Substitutions in a minibinder against a bacterial MOSC domain-containing protein

The binder covered a surface of a bacterial MOSC domain-containing protein made up of exposed backbone edges, a hydrophobic patch and an arginine-rich segment near the N terminus.

Target sequence: MREVDEARATVGRGLEGDRWRGRANGKRQVSLIQAEHLPVIARLLGREAVPPALVRRNLVVGGVNLEALRRLRFRIGEVVLEGSGACAPCAKMDDALGPGGFIAMMGMGGIVARVLEGGRLRVGDPIEALGWPD

Starting binder sequence (73 residues): MIKIYQETGPMKNEKVMERLKKEYEDHFESILELDDKSLEVNFLREPFGDGFTVYIFKNAEELIELLKELAAR

Predicted complex (target, then binder):
């Protein structure tokens, strides 16, 4: 994965331009990981850091308890998302992070979400909880 | 308070992935083509996935062979 300055999200599909294909209105349209968890994972593995690109998440989000958003609606920039569950770690995460990488990410792998309102996301956009799904 | 990451660029397997999306919709949640052109697949909970773990296939042919086997069951 490569860091970008902005992206566009499309309702029911996720981020435009990704080499990604999924079910219409599927649960894994956008993947998110809590920025504060990356140092914890690094410490568990005895690493200086875990580069975000190694964990294969679209959005690295700081300053929020991402687990609380797992079943909530929230806004980032112009985009409204609905948390649709935990984001699975790759079965070969140990290849990416070294021995114990898969186990170290369990419970800290982040969430997946559906796009309810599309638009632009930019680096540094705030994240705001909107409440429970209707 | 966000950073944004994407797997962008040319898709080797675009036509095959569109076909798989249409033909095998009930077997997987998503398919992502990685930089080395392998495929990362999230399977639906049944019959093969646990709804959690993703799998990596070396190429589209390997994935197609598995999907044909599952559909024959």
């Amino acid at each position: 994965m490569r860091e970008v300055d902005e992206a566009r999200a499309t309702v029911g599909r996720g981020l435009e331009g990704d080499r990604w294909r999924g079910r219409a209105n599927g649960k894994r349209q956008v993947s998110l990981i809590q920025a504060e968890h990356l140092p914890v994972i690094a410490r568990l593995l005895g690493r200086e850091a875990v580069p975000p690109a190694l964990v294969r998440r679209n959005l690295v989000v700081g300053g929020v308890n991402l687990e609380a958003l797992r079943r909530l609606r929230f806004r980032i920039g112009e985009v409204v998302l609905e948390g649709s569950g935990a984001c699975a770690p790759c079965a070969k995460m140990d290849d990416a992070l070294g021995p114990g990488g898969f186990i170290a990410m369990m419970g800290m792998g982040g969430i997946v979400a559906r796009v309810l309102e599309g638009g632009r996301l930019r680096v540094g956009d705030p994240i705001e909880a909107l409440g429970w799904p209707d | 308070m966000i950073k944004i990451y994407q797997e962008t660029g040319p898709m080797k397997n675009e036509k095959v992935m569109e076909r798989l999306k249409k033909e095998y919709e009930d077997h997987f949640e998503s398919i992502l083509e990685l930089d080395d052109k392998s495929l990362e697949v999230n399977f639906l909970r049944e019959p093969f996935g646990d709804g959690f773990t993703v799998y990596i296939f070396k190429n589209a042919e390997e994935l197609i062979e598995l999907l044909k086997e599952l559909a024959a069951r």

The binder's first strand paired with the target backbone around V4 and V60, while its second strand ran along target R19 to R23. All structures and binding effects were computed rather than measured, and experiments might show otherwise. Each variant was made from, and compared with, the baseline, meaning the best design up to that point.

(1) In silico, the E7Q variant's affinity was on par with the baseline. Binder E7, in the loop after the first strand, had formed a salt bridge with target R19. Glutamine replaced this with a hydrogen bond and kept the backbone pairing, suggesting that a neutral polar partner sufficed. The starting design remained the baseline.

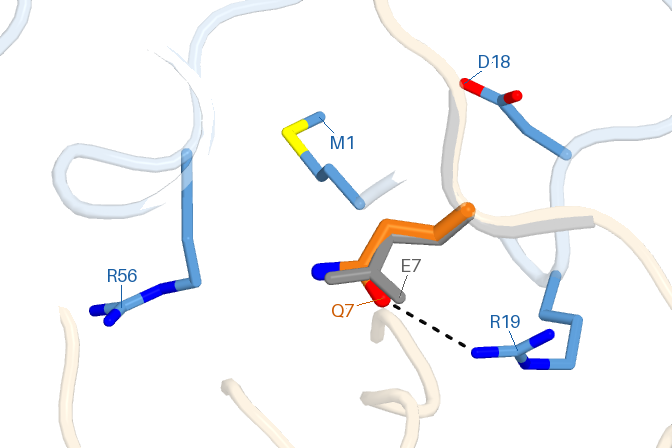
E7Q, with the old side chain in gray, the new one in orange and target M1, D18, R19 and R56 in blue. Only one of the repeated predictions is pictured each time, with dashes for its possible hydrogen bonds; a bond that most other predictions lack is treated as absent in the text.

(2) When edited by Q6H, the binder was predicted to bind less strongly. In the first strand, Q6 had lain against target V4, L15 and D18, hydrogen-bonding to D18 and the E16 backbone. Histidine may have fitted this site poorly, but no reliable structure was obtained to show how.

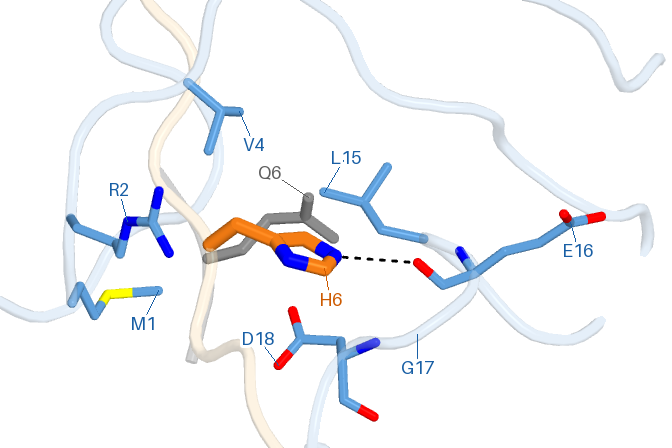
Q6H with target V4, L15, E16 and D18.

(3) The computed verdict on I4K+L32Q was reduced binding. Binder I4, in the first strand, had nestled among target V4, L59, L121 and V123, and second-strand L32 had touched target R19 and W20. The variant could not be placed with confidence. A charge in the hydrophobic patch was a plausible cost, although neither substitution was tested alone.

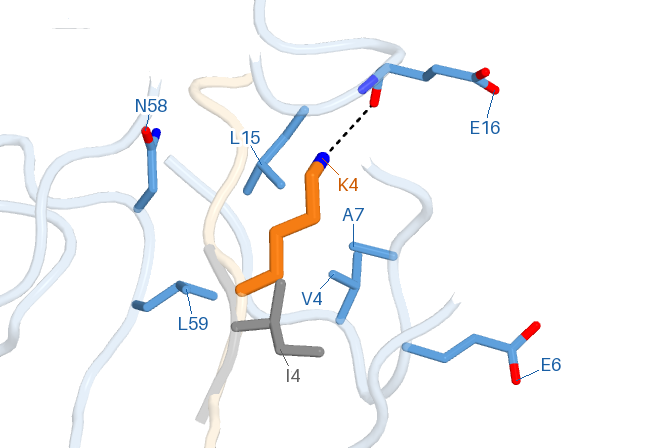
I4K with target V4, E6, L15 and L59.

(4) Our model suggested that E7R hindered recognition of the target. Its binding geometry was uncertain, but the substitution put a positive charge where glutamate had paired with target R19. Since neutral glutamine was tolerated, repulsion or added bulk seemed a likelier cause than loss of the salt bridge.

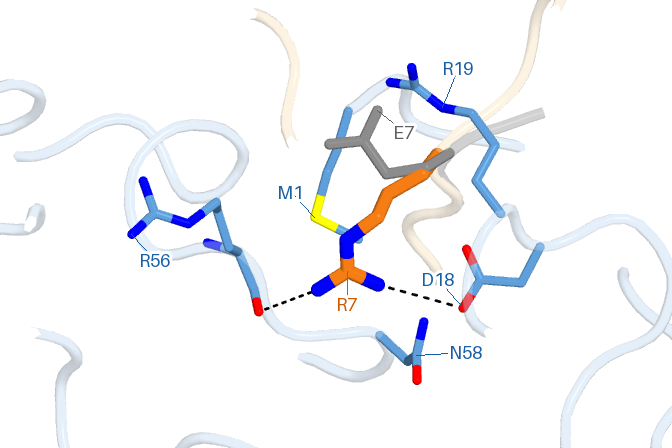
E7R with target D18, R19 and R56.

(5) Weaker binding was computed for G9S. Binder loop residue G9 had only grazed target G17 and R19, and the variant gave no dependable structure, so contacts did not explain the result. The loop may need a backbone conformation that glycine adopts most easily.

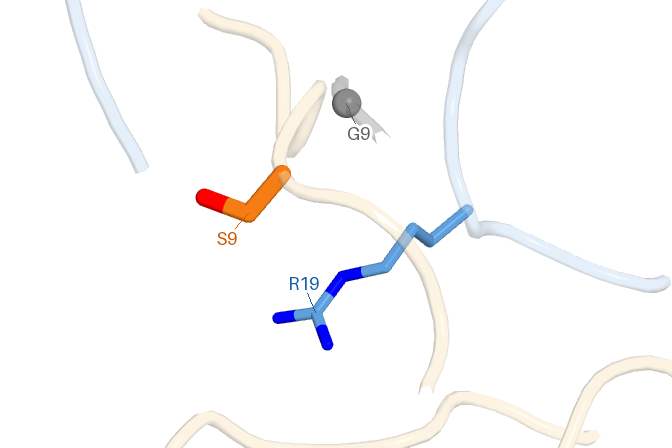
G9S with target R19.

(6) With K21L, predicted binding came out far stronger than for the baseline. Lysine in the binder's first helix had scarcely reached target G22, whereas leucine packed against both R21 and G22. Binder E14 and E29 also gained packing with target R21 and R23, respectively. Leucine probably supplied a nonpolar surface while removing a positive charge near these arginines. K21L was carried forward.

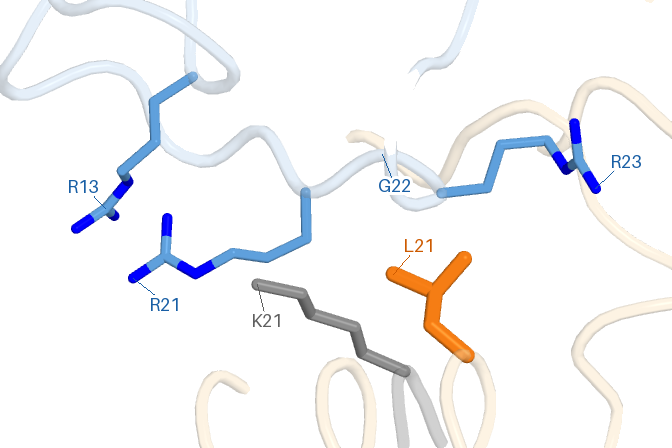
K21L with target R13, R21, G22 and R23.

(7) In silico, the L32T variant's affinity improved over the baseline. Leucine had rested on target W20, while threonine made only marginal contact with R19 and W20, so local packing did not explain the gain. Threonine's preference for strands may have helped. Elsewhere, binder Y5 gained packing with target N58, and binder D35 a hydrogen bond to the target M1 backbone. The baseline became K21L+L32T.

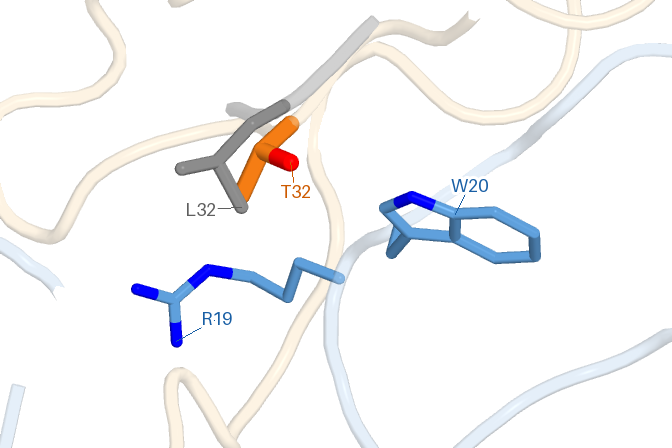
L32T with target R19 and W20.

(8) Once edited by I31Y+L34R, the binder was expected to bind less strongly. In the second strand, Y31 added packing against target R21, but binder R34 brought a positive charge beside target R56, which leucine had simply touched. Binder Q6 also lost its hydrogen bond to target D18. Repulsion may have outweighed the new packing, though the two effects were not separated.

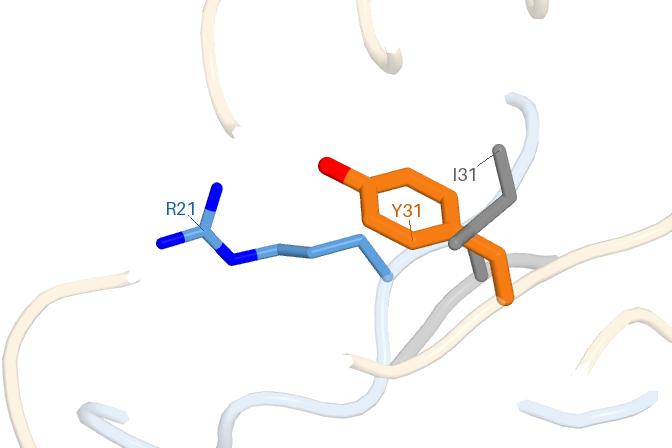
I31Y with target R21.

(9) The modelled verdict on E29A+N42D was greatly reduced binding. Second-strand E29 had lain along target R23 and G26 to R28, hydrogen-bonding to the K27 and R28 backbone. Alanine kept only the backbone pairing with R23. In the third strand, D42 formed a salt bridge with target R28 in place of asparagine's hydrogen bond and packing. Loss of the glutamate's network was a likely cause, but N42D could have contributed.

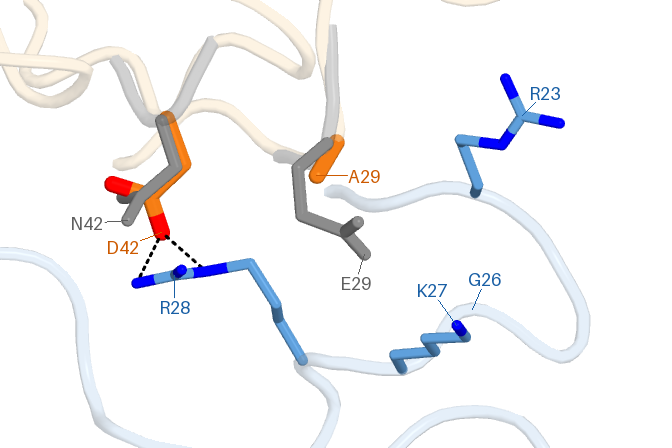
E29A+N42D with target R23, G26, K27 and R28.

(10) Our model suggested that Q6H+D35Y severely hindered recognition. Histidine retained glutamine's packing but not its hydrogen bonds to target E16 and D18. In the loop after the second strand, Y35 merely leaned on target R19, giving up aspartate's salt bridge there and its bond to target M1. Binder E7 and T8 also lost bonds to target R19, so disruption around that arginine may explain a larger drop than Q6H alone had caused.

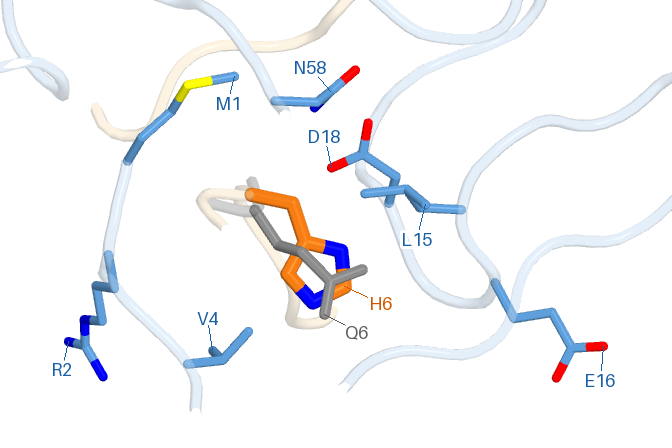
Q6H with target V4, L15, E16, D18 and N58.

(11) Essentially unaltered binding was computed for F52L. At this binder loop position, both phenylalanine and leucine contacted target A91 and F102, suggesting that a hydrophobic side chain served without an aromatic ring. The baseline kept F52.

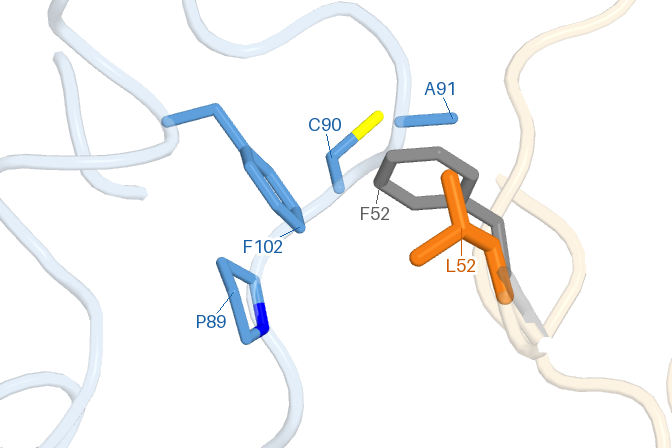
F52L with target P89, C90, A91 and F102.

(12) With E33W, predicted binding came out far weaker than for the baseline. Second-strand E33 had held target R19 through backbone hydrogen bonds, packing and a salt bridge. No trustworthy arrangement emerged for the variant, but a bulky, uncharged ring presumably could not stand in for the carboxylate.

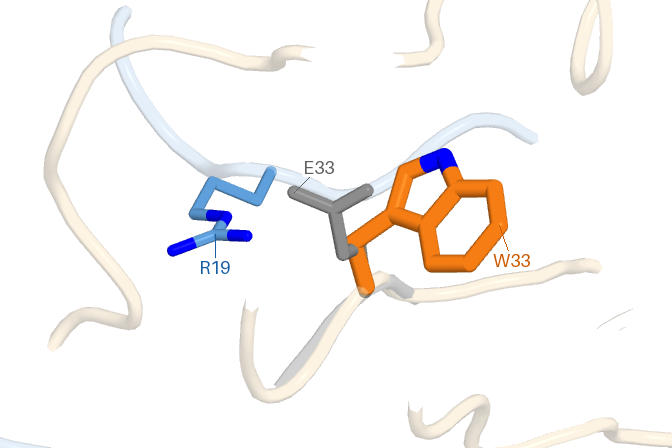
E33W with target R19.

(13) In silico, the E33D variant's affinity declined sharply relative to the baseline. Aspartate preserved the backbone bonds and packing with target R19 but lost the salt bridge, and binder E14 and E18 lost packing against target R21. Because the charge was unchanged, the reach of glutamate's extra methylene group appeared to matter.

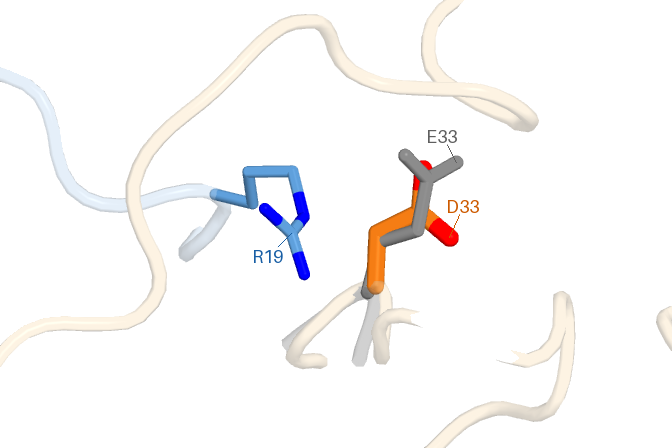
E33D with target R19.

(14) When edited by Q6Y+F28V, the binder was predicted to bind more strongly. Tyrosine gave up glutamine's side-chain hydrogen bonds but extended its packing to target G17 alongside V4, L15 and D18. In the loop before the second strand, V28 lost the backbone hydrogen bond that phenylalanine had made to target R23. Elsewhere, binder I2 gained backbone pairing with target D125. Broader packing may have compensated for the lost bonds, though neither substitution could be credited alone. Both joined the baseline.

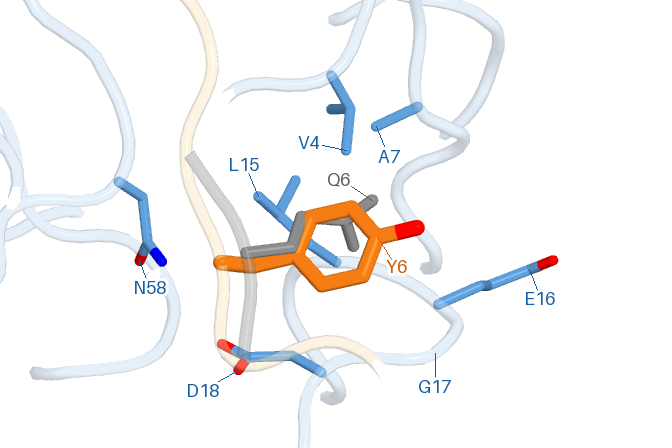
Q6Y with target V4, L15, G17 and D18.

(15) The computed verdict on Y5R+G9W was greatly reduced binding. First-strand Y5 had contacted target M1, R2, E3, P52, N58 and V60. Arginine gained a salt bridge with E3 but packed only against E3 and P52. Binder W9, like glycine, hardly met the target, and binder I2 lost its pairing with target G124 and D125. Diminished packing, a strained loop or both could have been responsible.

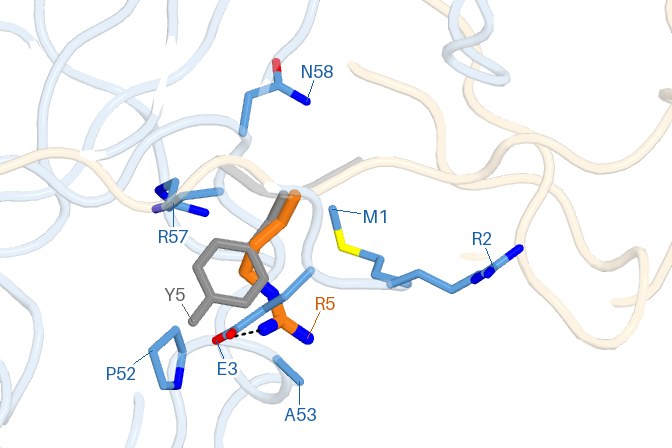
Y5R with target M1, R2, E3, P52 and N58.

(16) Our model suggested that L21D strongly hindered recognition. Aspartate lost leucine's packing against target R21 and G22, only brushing G22 and R23. Since lysine had also fared much worse than leucine, this helix position seemed to favor nonpolar contact over either charge, despite the nearby arginines.

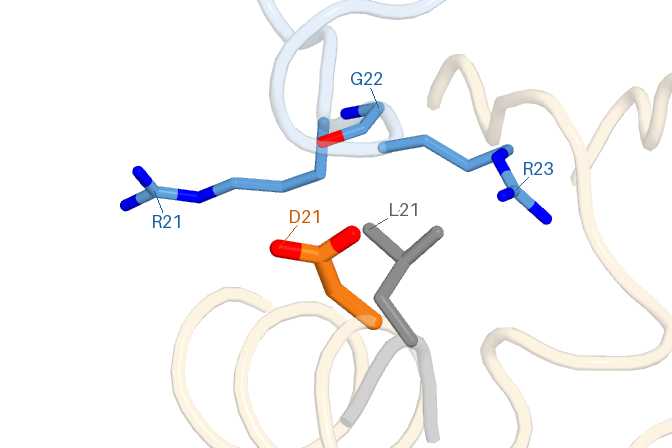
L21D with target R21, G22 and R23.

(17) Binding computed for Y5F+Y6M was about equal to the baseline. Phenylalanine lost the hydrogen bond to target E3 but kept the ring's packing and added target A53. Methionine exchanged contact with target G17 for A7. Packing thus appeared more important than either hydroxyl group. The baseline was retained.

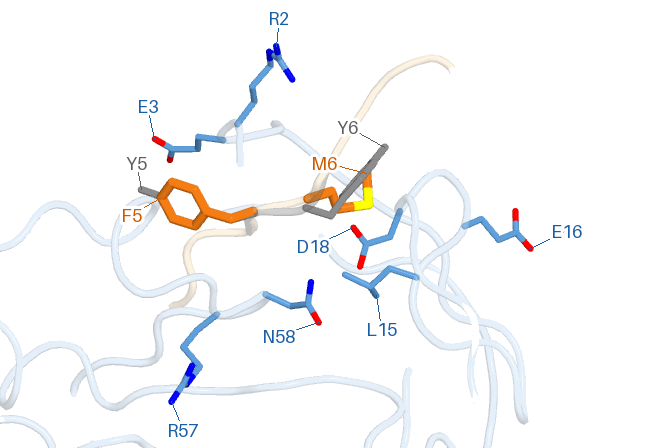
Y5F+Y6M with target R2, E3, L15, D18 and N58.

The best design overall was variant 14, carrying Q6Y+K21L+F28V+L32T. It was predicted to bind far better than the start, and its interface was modelled with confidence.

Final binder sequence: MIKIYYETGPMKNEKVMERLLKEYEDHVESITELDDKSLEVNFLREPFGDGFTVYIFKNAEELIELLKELAAR

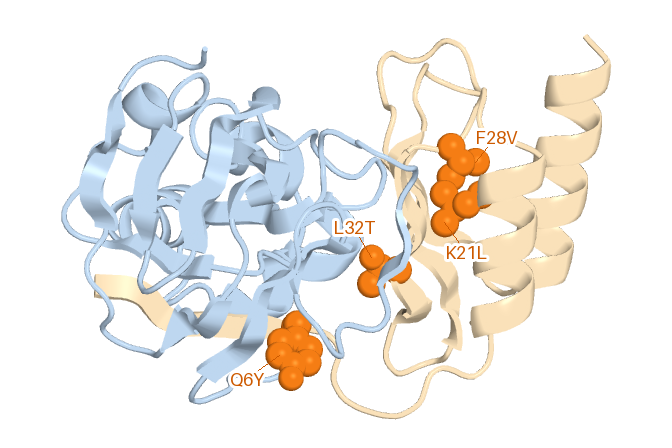
The final complex, with the target in pale blue, the binder in pale orange and side chains that differ from the start as orange spheres.

For this target, the predictions favored two binder strands paired with the target backbone and supported by closely fitting side chains. In the first strand, these were hydrophobic I2 and I4, an aromatic ring at position 5, and tyrosine or methionine at position 6, each assessed alongside another substitution. Leucine was preferred at helix position 21 and threonine over leucine at position 32, while position 52 accepted phenylalanine or leucine. Acidic binder residues lined the arginine-rich segment: E33 and D35 at target R19, E14 and E18 at target R21, and E29 at the target K27 and R28 backbone. The predictions argued against shortening or enlarging E33, a charge at position 21, arginine at 7, histidine at 6 and replacement of G9. Less directly, paired substitutions cautioned against positive charges at binder positions 4, 5 and 34 and against removing the carboxylates at 29 and 35.